# Side-chain substitutions in a minibinder against a DUF3310 domain-containing protein

The target is a DUF3310 domain-containing protein.

Target sequence: MIESSNVNHPKHYTQGGTEVIDVIEYLTSKYPPSIRYSLGNVIKYVCRAPYKGKEEEDLNKGHWYLNRSQSDITASVSKTTCSIPTFDMEAFIQDTAKGYREEQQPFFKSIMYMLDDTEGTPVFRILNLVERDLKALKIA

Starting minibinder: MPSPADLLDRVKREVKAILKRQGASDEQAERLVERVHEKYRDKLLAILAADPSNVVPARAMFRAGIRP

Here is the predicted structure of the unmutated complex.
């Protein structure tokens, strides 16, 4: 076993063979194009924060991008729905949450589950609730 | 029209269905949901009372708390 990490993939965290970029593409596809970049960064930073030794900085970056997403969304726009991931989203969420302290984990999981839930809830409401749980995650 | 308790019952049924699709037995799904319900009952009722459309975050909260 000589070769272990000389591939072209970035050294960002992967969870059980699922790359964060695939999760980002899956989740953001449910949202209006105008916020996909900003929302993708929210997902990136909340998934990365406990693993890179700069948790507070990463959560603050995620929060900043969340505020941008909120500014760019129209109040009544419904998400495109019915996307099915090619990976195990539940396993990704459970495994990624393990990087957070136990008291933080429910808030991280809640954020991810709300972003994945497509019951027709207006996008602005989902983003506001994500912000509530991101604030709780930051101070938990 | 639906009471916060009716909405909570709906959310519990939906979470049980999700757990079963993920491989839990009926008994396992029941136990996990009831454990979370007992731990978070007042908070769940409060957010559903505040806005009935909070079924999404309530469902997320159940799923998030199932593995404490």
């Amino acid at each position: 076993m000589i070769e272990s990490s000389n591939v072209n993939h970035p050294k960002h965290y992967t969870q059980g063979g699922t790359e964060v970029i695939d999760v980002i593409e899956y989740l953001t596809s449910k949202y209006p194009p105008s916020i996909r970049y900003s929302l993708g960064n929210v997902i990136k930073y909340v998934c990365r924060a406990p693993y890179k030794g700069k948790e507070e900085e990463d959560l603050n970056k995620g929060h900043w991008y969340l505020n941008r997403s909120q500014s760019d969304i129209t109040a009544s726009v419904s998400k495109t729905t019915c996307s099915i991931p090619t990976f195990d989203m539940e396993a990704f969420i459970q495994d990624t949450a393990k990087g957070y302290r136990e008291e933080q984990q429910p808030f991280f999981k809640s954020i991810m589950y709300m972003l994945d839930d497509t019951e027709g809830t207006p996008v602005f409401r989902i983003l506001n609730l994500v912000e509530r749980d991101l604030k709780a995650l930051k101070i938990a | 029209m639906p009471s916060p308790a009716d909405l909570l019952d709906r959310v519990k049924r939906e979470v049980k269905a999700i757990l079963k699709r993920q491989g839990a037995s009926d008994e396992q799904a029941e136990r996990l949901v009831e454990r979370v319900h007992e731990k978070y009952r007042d908070k769940l009722l409060a957010i559903l009372a505040a806005d009935p459309s909070n079924v999404v975050p309530a469902r997320a909260m159940f799923r998030a708390g199932i593995r404490p």

All structures and binding outcomes described here are computed predictions, and none comes from an experiment.

## Helix 3 and its neighbours

All told, the V55N variant is predicted to bind more weakly than the starting design. In binder helix 3, V55 only grazes target E119, yet a polar asparagine here leaves the binder without a reliable placement. So marginal a contact does not explain the loss, and the starting sequence remains the working design.

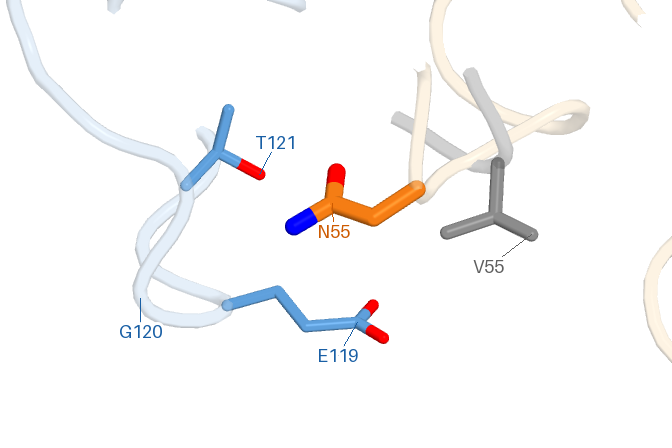
V55N is overlaid on the earlier pose near target E119, G120 and T121, with the old side chain gray, the new one orange and target residues blue. In every panel, a dashed line is a polar contact in that particular model; only those that persist from model to model count as bonds in the text.

If R10A/R59K/R63F is introduced, the prediction is impaired binding. The original binder arginines form salt bridges with acidic target residues: R10 in helix 1 with E119, and, in helix 3, R59 with D117 and E119, and R63 with E90. R63 also rests against target Y113. No dependable complex emerges, plausibly because charge pairing is lost, although the individual effects cannot be separated.

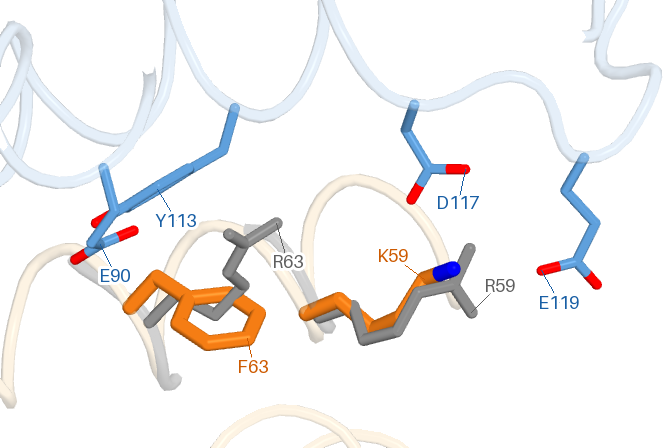
R63F and R59K are overlaid on the earlier pose beside target E90, Y113, D117 and E119.

Consider P57G/A60F/A64V, which worsens modelled binding. In the working design's helix 3, P57 meets target L129, A60 meets target S110 and Y113, and A64 meets target P106 and S110. The variant's position is uncertain. Glycine may loosen the helix, and the larger side chains may not fit where the alanines do.

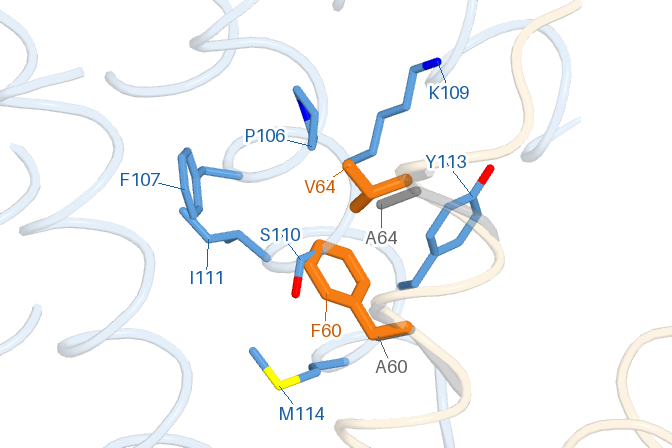
A60F and A64V are superimposed on the earlier pose among target P106, K109, S110, Y113 and M114.

A50E is expected to improve binding. Alanine at this helix 2 position has no lasting contact with the target, whereas glutamate reaches target R132 and forms a salt bridge. Binder S53 also gains packing against target R125. The new charge pair probably accounts for the benefit, and A50E enters the working design.

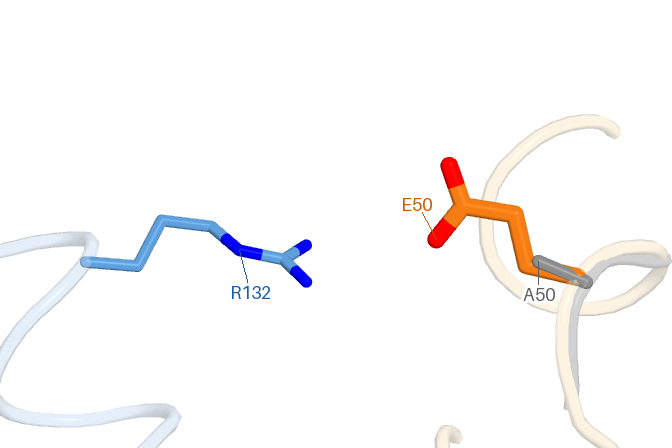
A50E is shown with target R132.

For E50A/V56I/A60F, computed binding goes down sharply, and no clear bound arrangement is found. Reverting E50 removes the bridge to target R132. The other substitutions add bulk where binder V56 lies against target M114, D117, E119 and I126, and binder A60 against target S110 and Y113, so crowding may compound the loss.

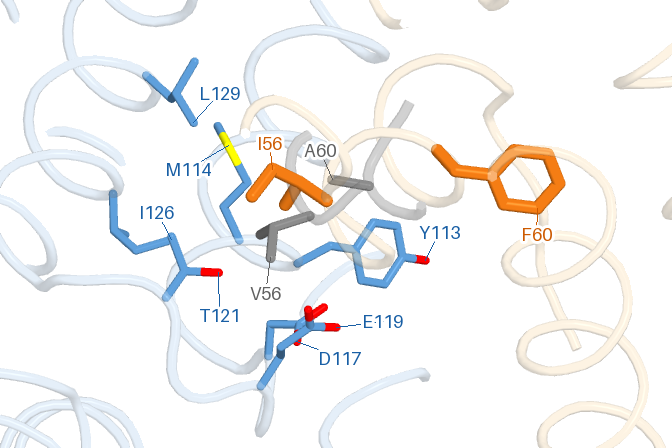
V56I and A60F are overlaid on the earlier pose near target Y113, M114, D117, E119 and I126.

What Q22N does, in the prediction, is greatly reduce binding. Q22 in binder helix 1 leans on target E90. Asparagine keeps the amide but is one methylene shorter, and the binder can no longer be placed reliably. Insufficient reach is a possible cause, though this modest contact hardly explains the size of the effect.

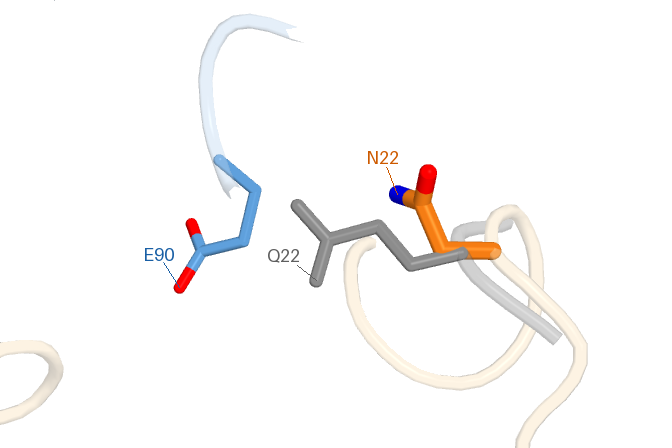
Q22N is superimposed on the earlier pose beside target E90.

## Position 57 and the surrounding surface

Overall, the P57L/A60L/I66V variant is predicted to bind far more weakly. Beforehand, binder P57 touches target L129, binder A60 sits against target S110 and Y113, and I66, in a binder loop, has no persistent partner. The new contacts are uncertain. Every variant that enlarges A60 fares poorly, which suggests limited room, but each carries other substitutions too.

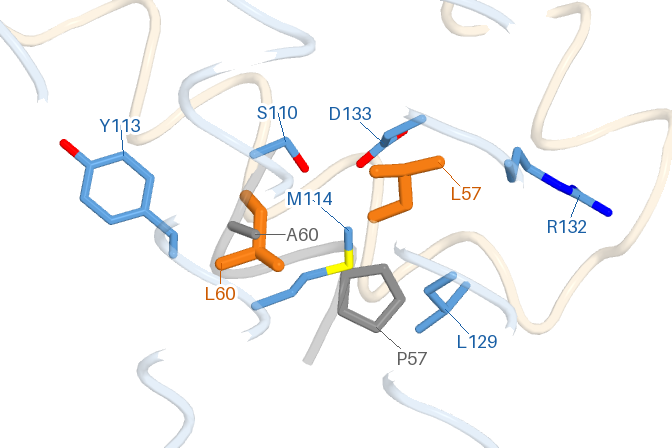
P57L and A60L are shown with target S110, Y113, M114, L129, R132 and D133.

If P57F is introduced, the computed result is a large improvement in binding. Where proline meets only target L129, the phenyl ring spreads across target M114, L129, R132 and D133, and binder V55 now settles against target E119. The ring probably buries nonpolar surface that the compact proline leaves uncovered. P57F joins A50E in the working design.

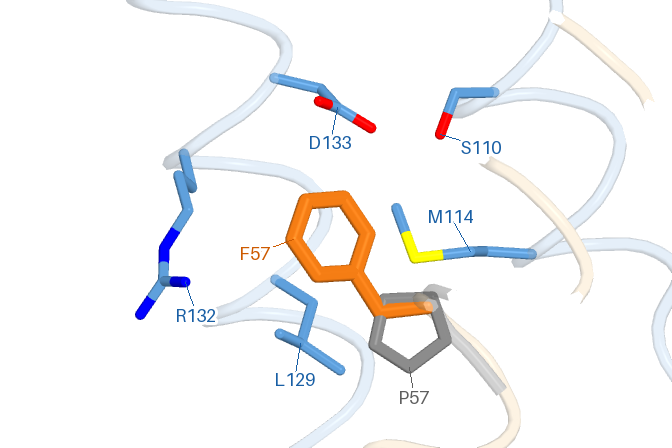
P57F is shown with target S110, M114, L129, R132 and D133.

Consider next E50A/F57R/M61L, which greatly worsens predicted binding. Binder R57 keeps the ring's neighbours and forms a salt bridge with target D133, but it brings positive charge close to target R132, which has also lost its partner, binder E50. In helix 3, L61 presses on target S110, which M61 only brushes, while binder V55 and A64 lose their packing with target E119 and S110, respectively. Unfavourable electrostatics around target R132 may outweigh the added contacts.

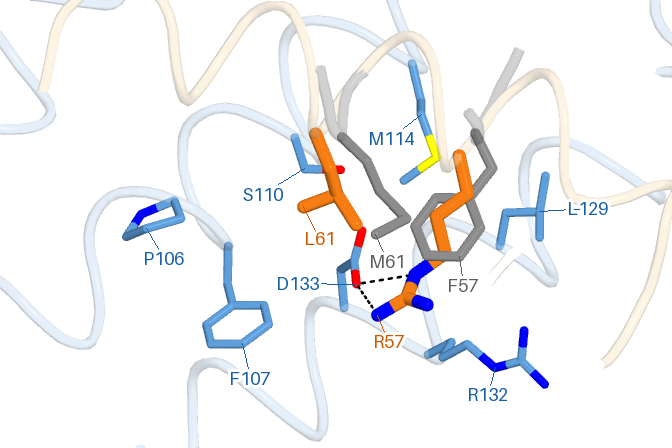
F57R and M61L are shown with target S110, M114, L129, R132 and D133.

E50D/R59Y/R67S is expected to weaken binding severely, and it yields no trustworthy complex. Aspartate may be too short to preserve the bridge from binder E50 to target R132, and tyrosine cannot replace the charge that binder R59 offers target D117 and E119. Binder loop residue R67 has no stable contact in the working design, making it a less obvious cause.

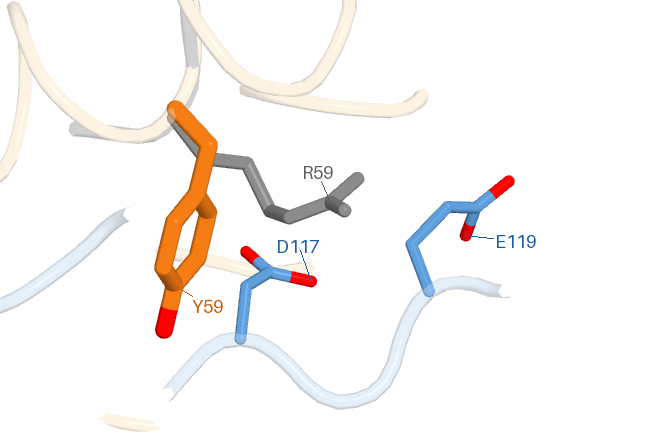
R59Y is overlaid on the earlier pose beside target D117 and E119.

## The end of helix 3 and other binder positions

With A64V alone, predicted binding falls steeply. Near the end of binder helix 3, the alanine methyl group nestles among target P106, K109, S110 and Y113. Valine leaves the binding geometry unresolved, probably because this close approach has little room for a larger side chain.

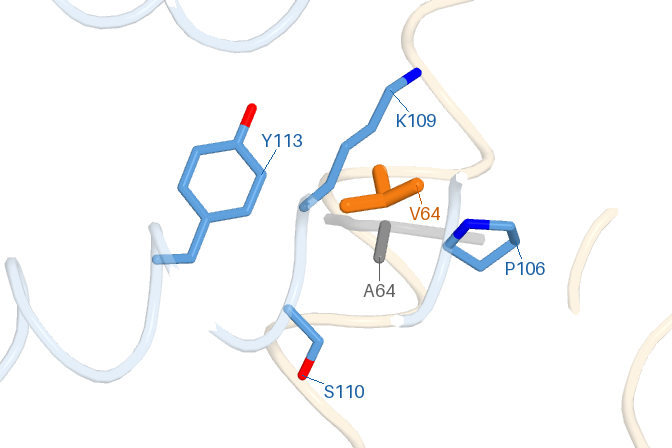
A64V is shown with target P106, K109, S110 and Y113.

The effect of L44Y is to reduce modelled binding substantially. Neither leucine nor tyrosine at this helix 2 position maintains contact with the target, so the interface offers no explanation. A disturbance of the binder's own packing is one possibility.

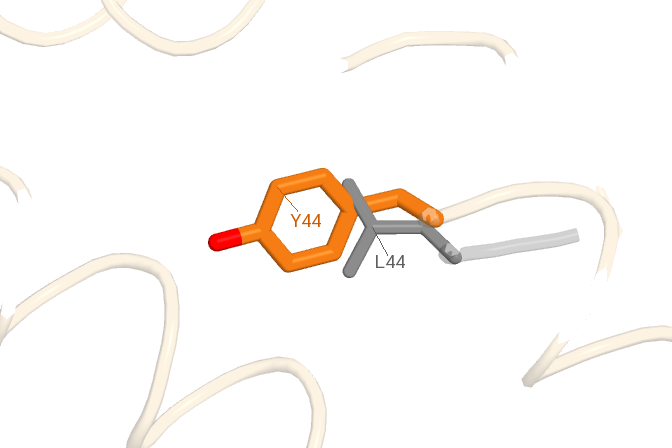
L44Y is shown alone, with no target residue near enough to be drawn.

On the whole, the A64N variant is predicted to bind much more weakly. A larger, polar amide replaces the methyl group that fits against target P106, K109, S110 and Y113, and no convincing placement results. As with valine, crowding is a reasonable inference.

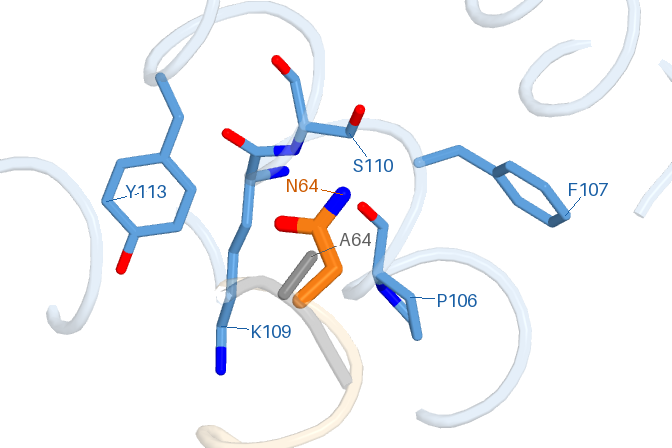
A64N is superimposed on the earlier pose among target P106, F107, K109, S110 and Y113.

If A64K is introduced instead, the prediction is severely impaired binding, again without a well-defined complex. Lysine could be repelled by target K109, one of the alanine's neighbours. However, nonpolar, polar and charged replacements all fare badly here, which makes size the simpler explanation. The working design keeps A64.

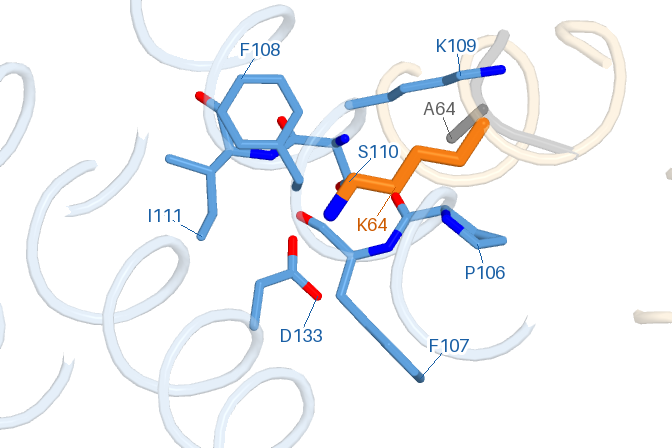
A64K is overlaid on the earlier pose near target P106, F107, K109 and S110.

## Contacts with the target's charged residues

Consider Q22R/F57Y/M61L, which improves predicted binding. Binder Q22 only skims target E90 in the working design, whereas the longer R22 lies against it and forms a salt bridge with target D88. Binder Y57 retains the ring contacts with target M114, L129, R132 and D133 and adds a hydrogen bond to D133. Binder L61 makes only glancing contact with target S110 and D133, and binder A64 loses its packing with S110. The new polar interactions are plausible sources of the gain, but no substitution is tested alone. All three pass into the working design.

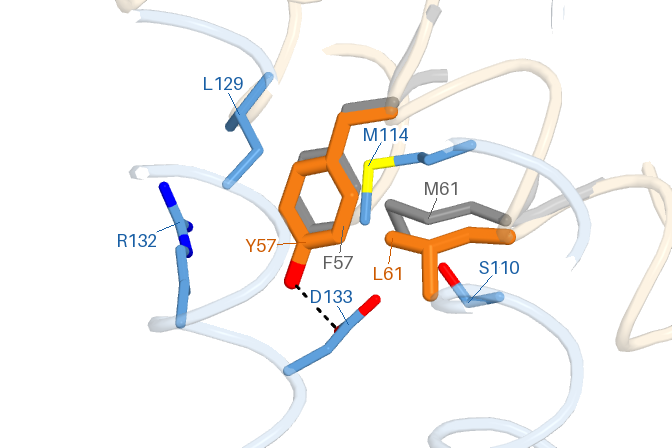
F57Y and M61L are shown with target S110, M114, L129, R132 and D133.

D51E/V56I/R63E is expected to weaken binding greatly, and the variant's contacts cannot be assigned. R63E reverses the charge of a binder residue that pairs with target E90 and rests on target Y113, which probably introduces repulsion. Lengthening binder loop residue D51 may also upset its bridge to target R125, and isoleucine may crowd target M114, D117 and T121 around binder V56.

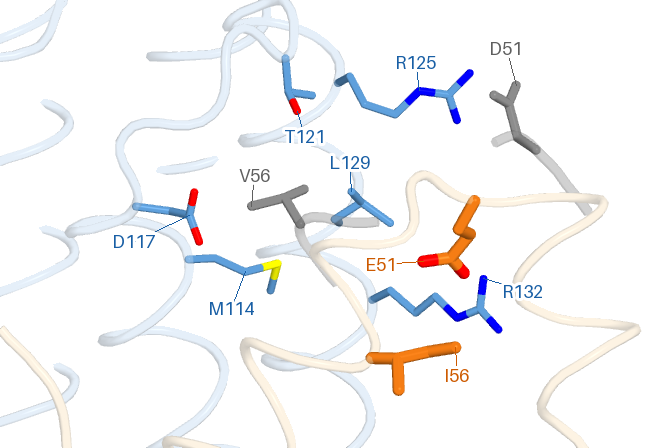
V56I and D51E are superimposed on the earlier pose near target M114, D117, T121 and R125.

When A64N is made in the updated working design, computed binding again drops sharply. Binder A64 now packs only against target P106, yet asparagine still leaves no credible bound arrangement. The position appears to remain constrained despite its lighter contact.

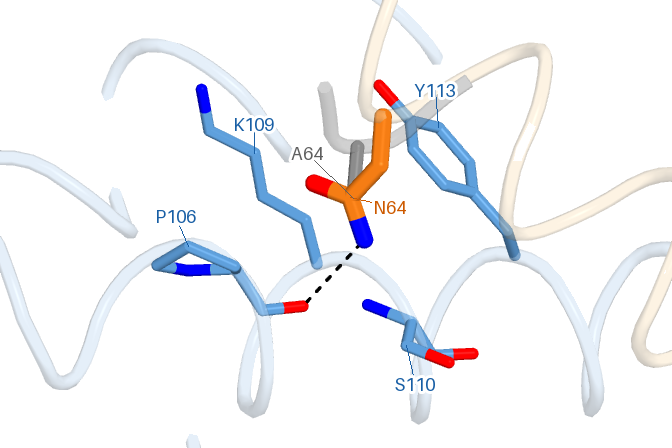
A64N is shown with target P106, K109, S110 and Y113.

## The interface as a whole

The best design overall carries Q22R/A50E/P57Y/M61L relative to the start. It is predicted to bind far better than the starting design, and its interface is modelled with confidence.

Final sequence: MPSPADLLDRVKREVKAILKRRGASDEQAERLVERVHEKYRDKLLAILAEDPSNVVYARALFRAGIRP

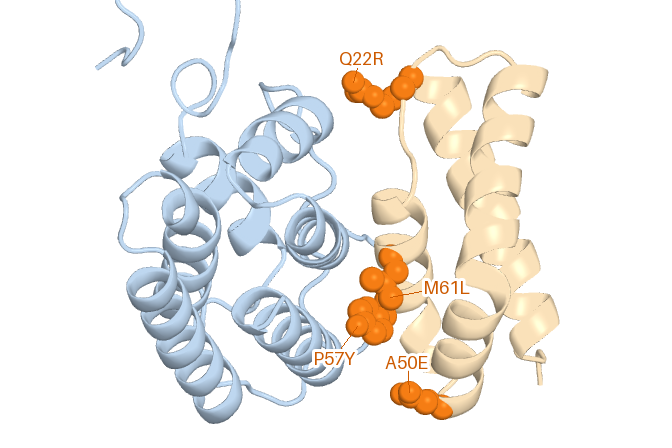
The whole final complex is shown with the target pale blue, the binder pale orange and side chains that differ from the start as orange spheres.

The predictions favour an interface built around binder helix 3. Position 57 is best served by an aromatic ring covering target M114, L129, R132 and D133, with tyrosine also able to hydrogen-bond to D133. Nearby binder side chains stay compact: valine at 55 and 56, alanine at 60 against target S110 and Y113, and alanine at 64 against target P106. The evidence is direct for positions 55 and 64, whereas 56 and 60 change only in combinations.

Around this centre, the predictions favour complementary charges. Binder E50 and D51 face target R132 and R125, while binder R10, R22, R59 and R63 serve the acidic target patches at D88 and E90 and at D117 and E119. Among these charges, only the benefit of E50 is isolated. The computed outcomes argue against enlarging binder A64, shortening residue 22, placing asparagine at 55 or tyrosine at 44 and, more tentatively, adding bulk at 56 or 60, putting positive charge at 57, or removing or reversing the paired charges.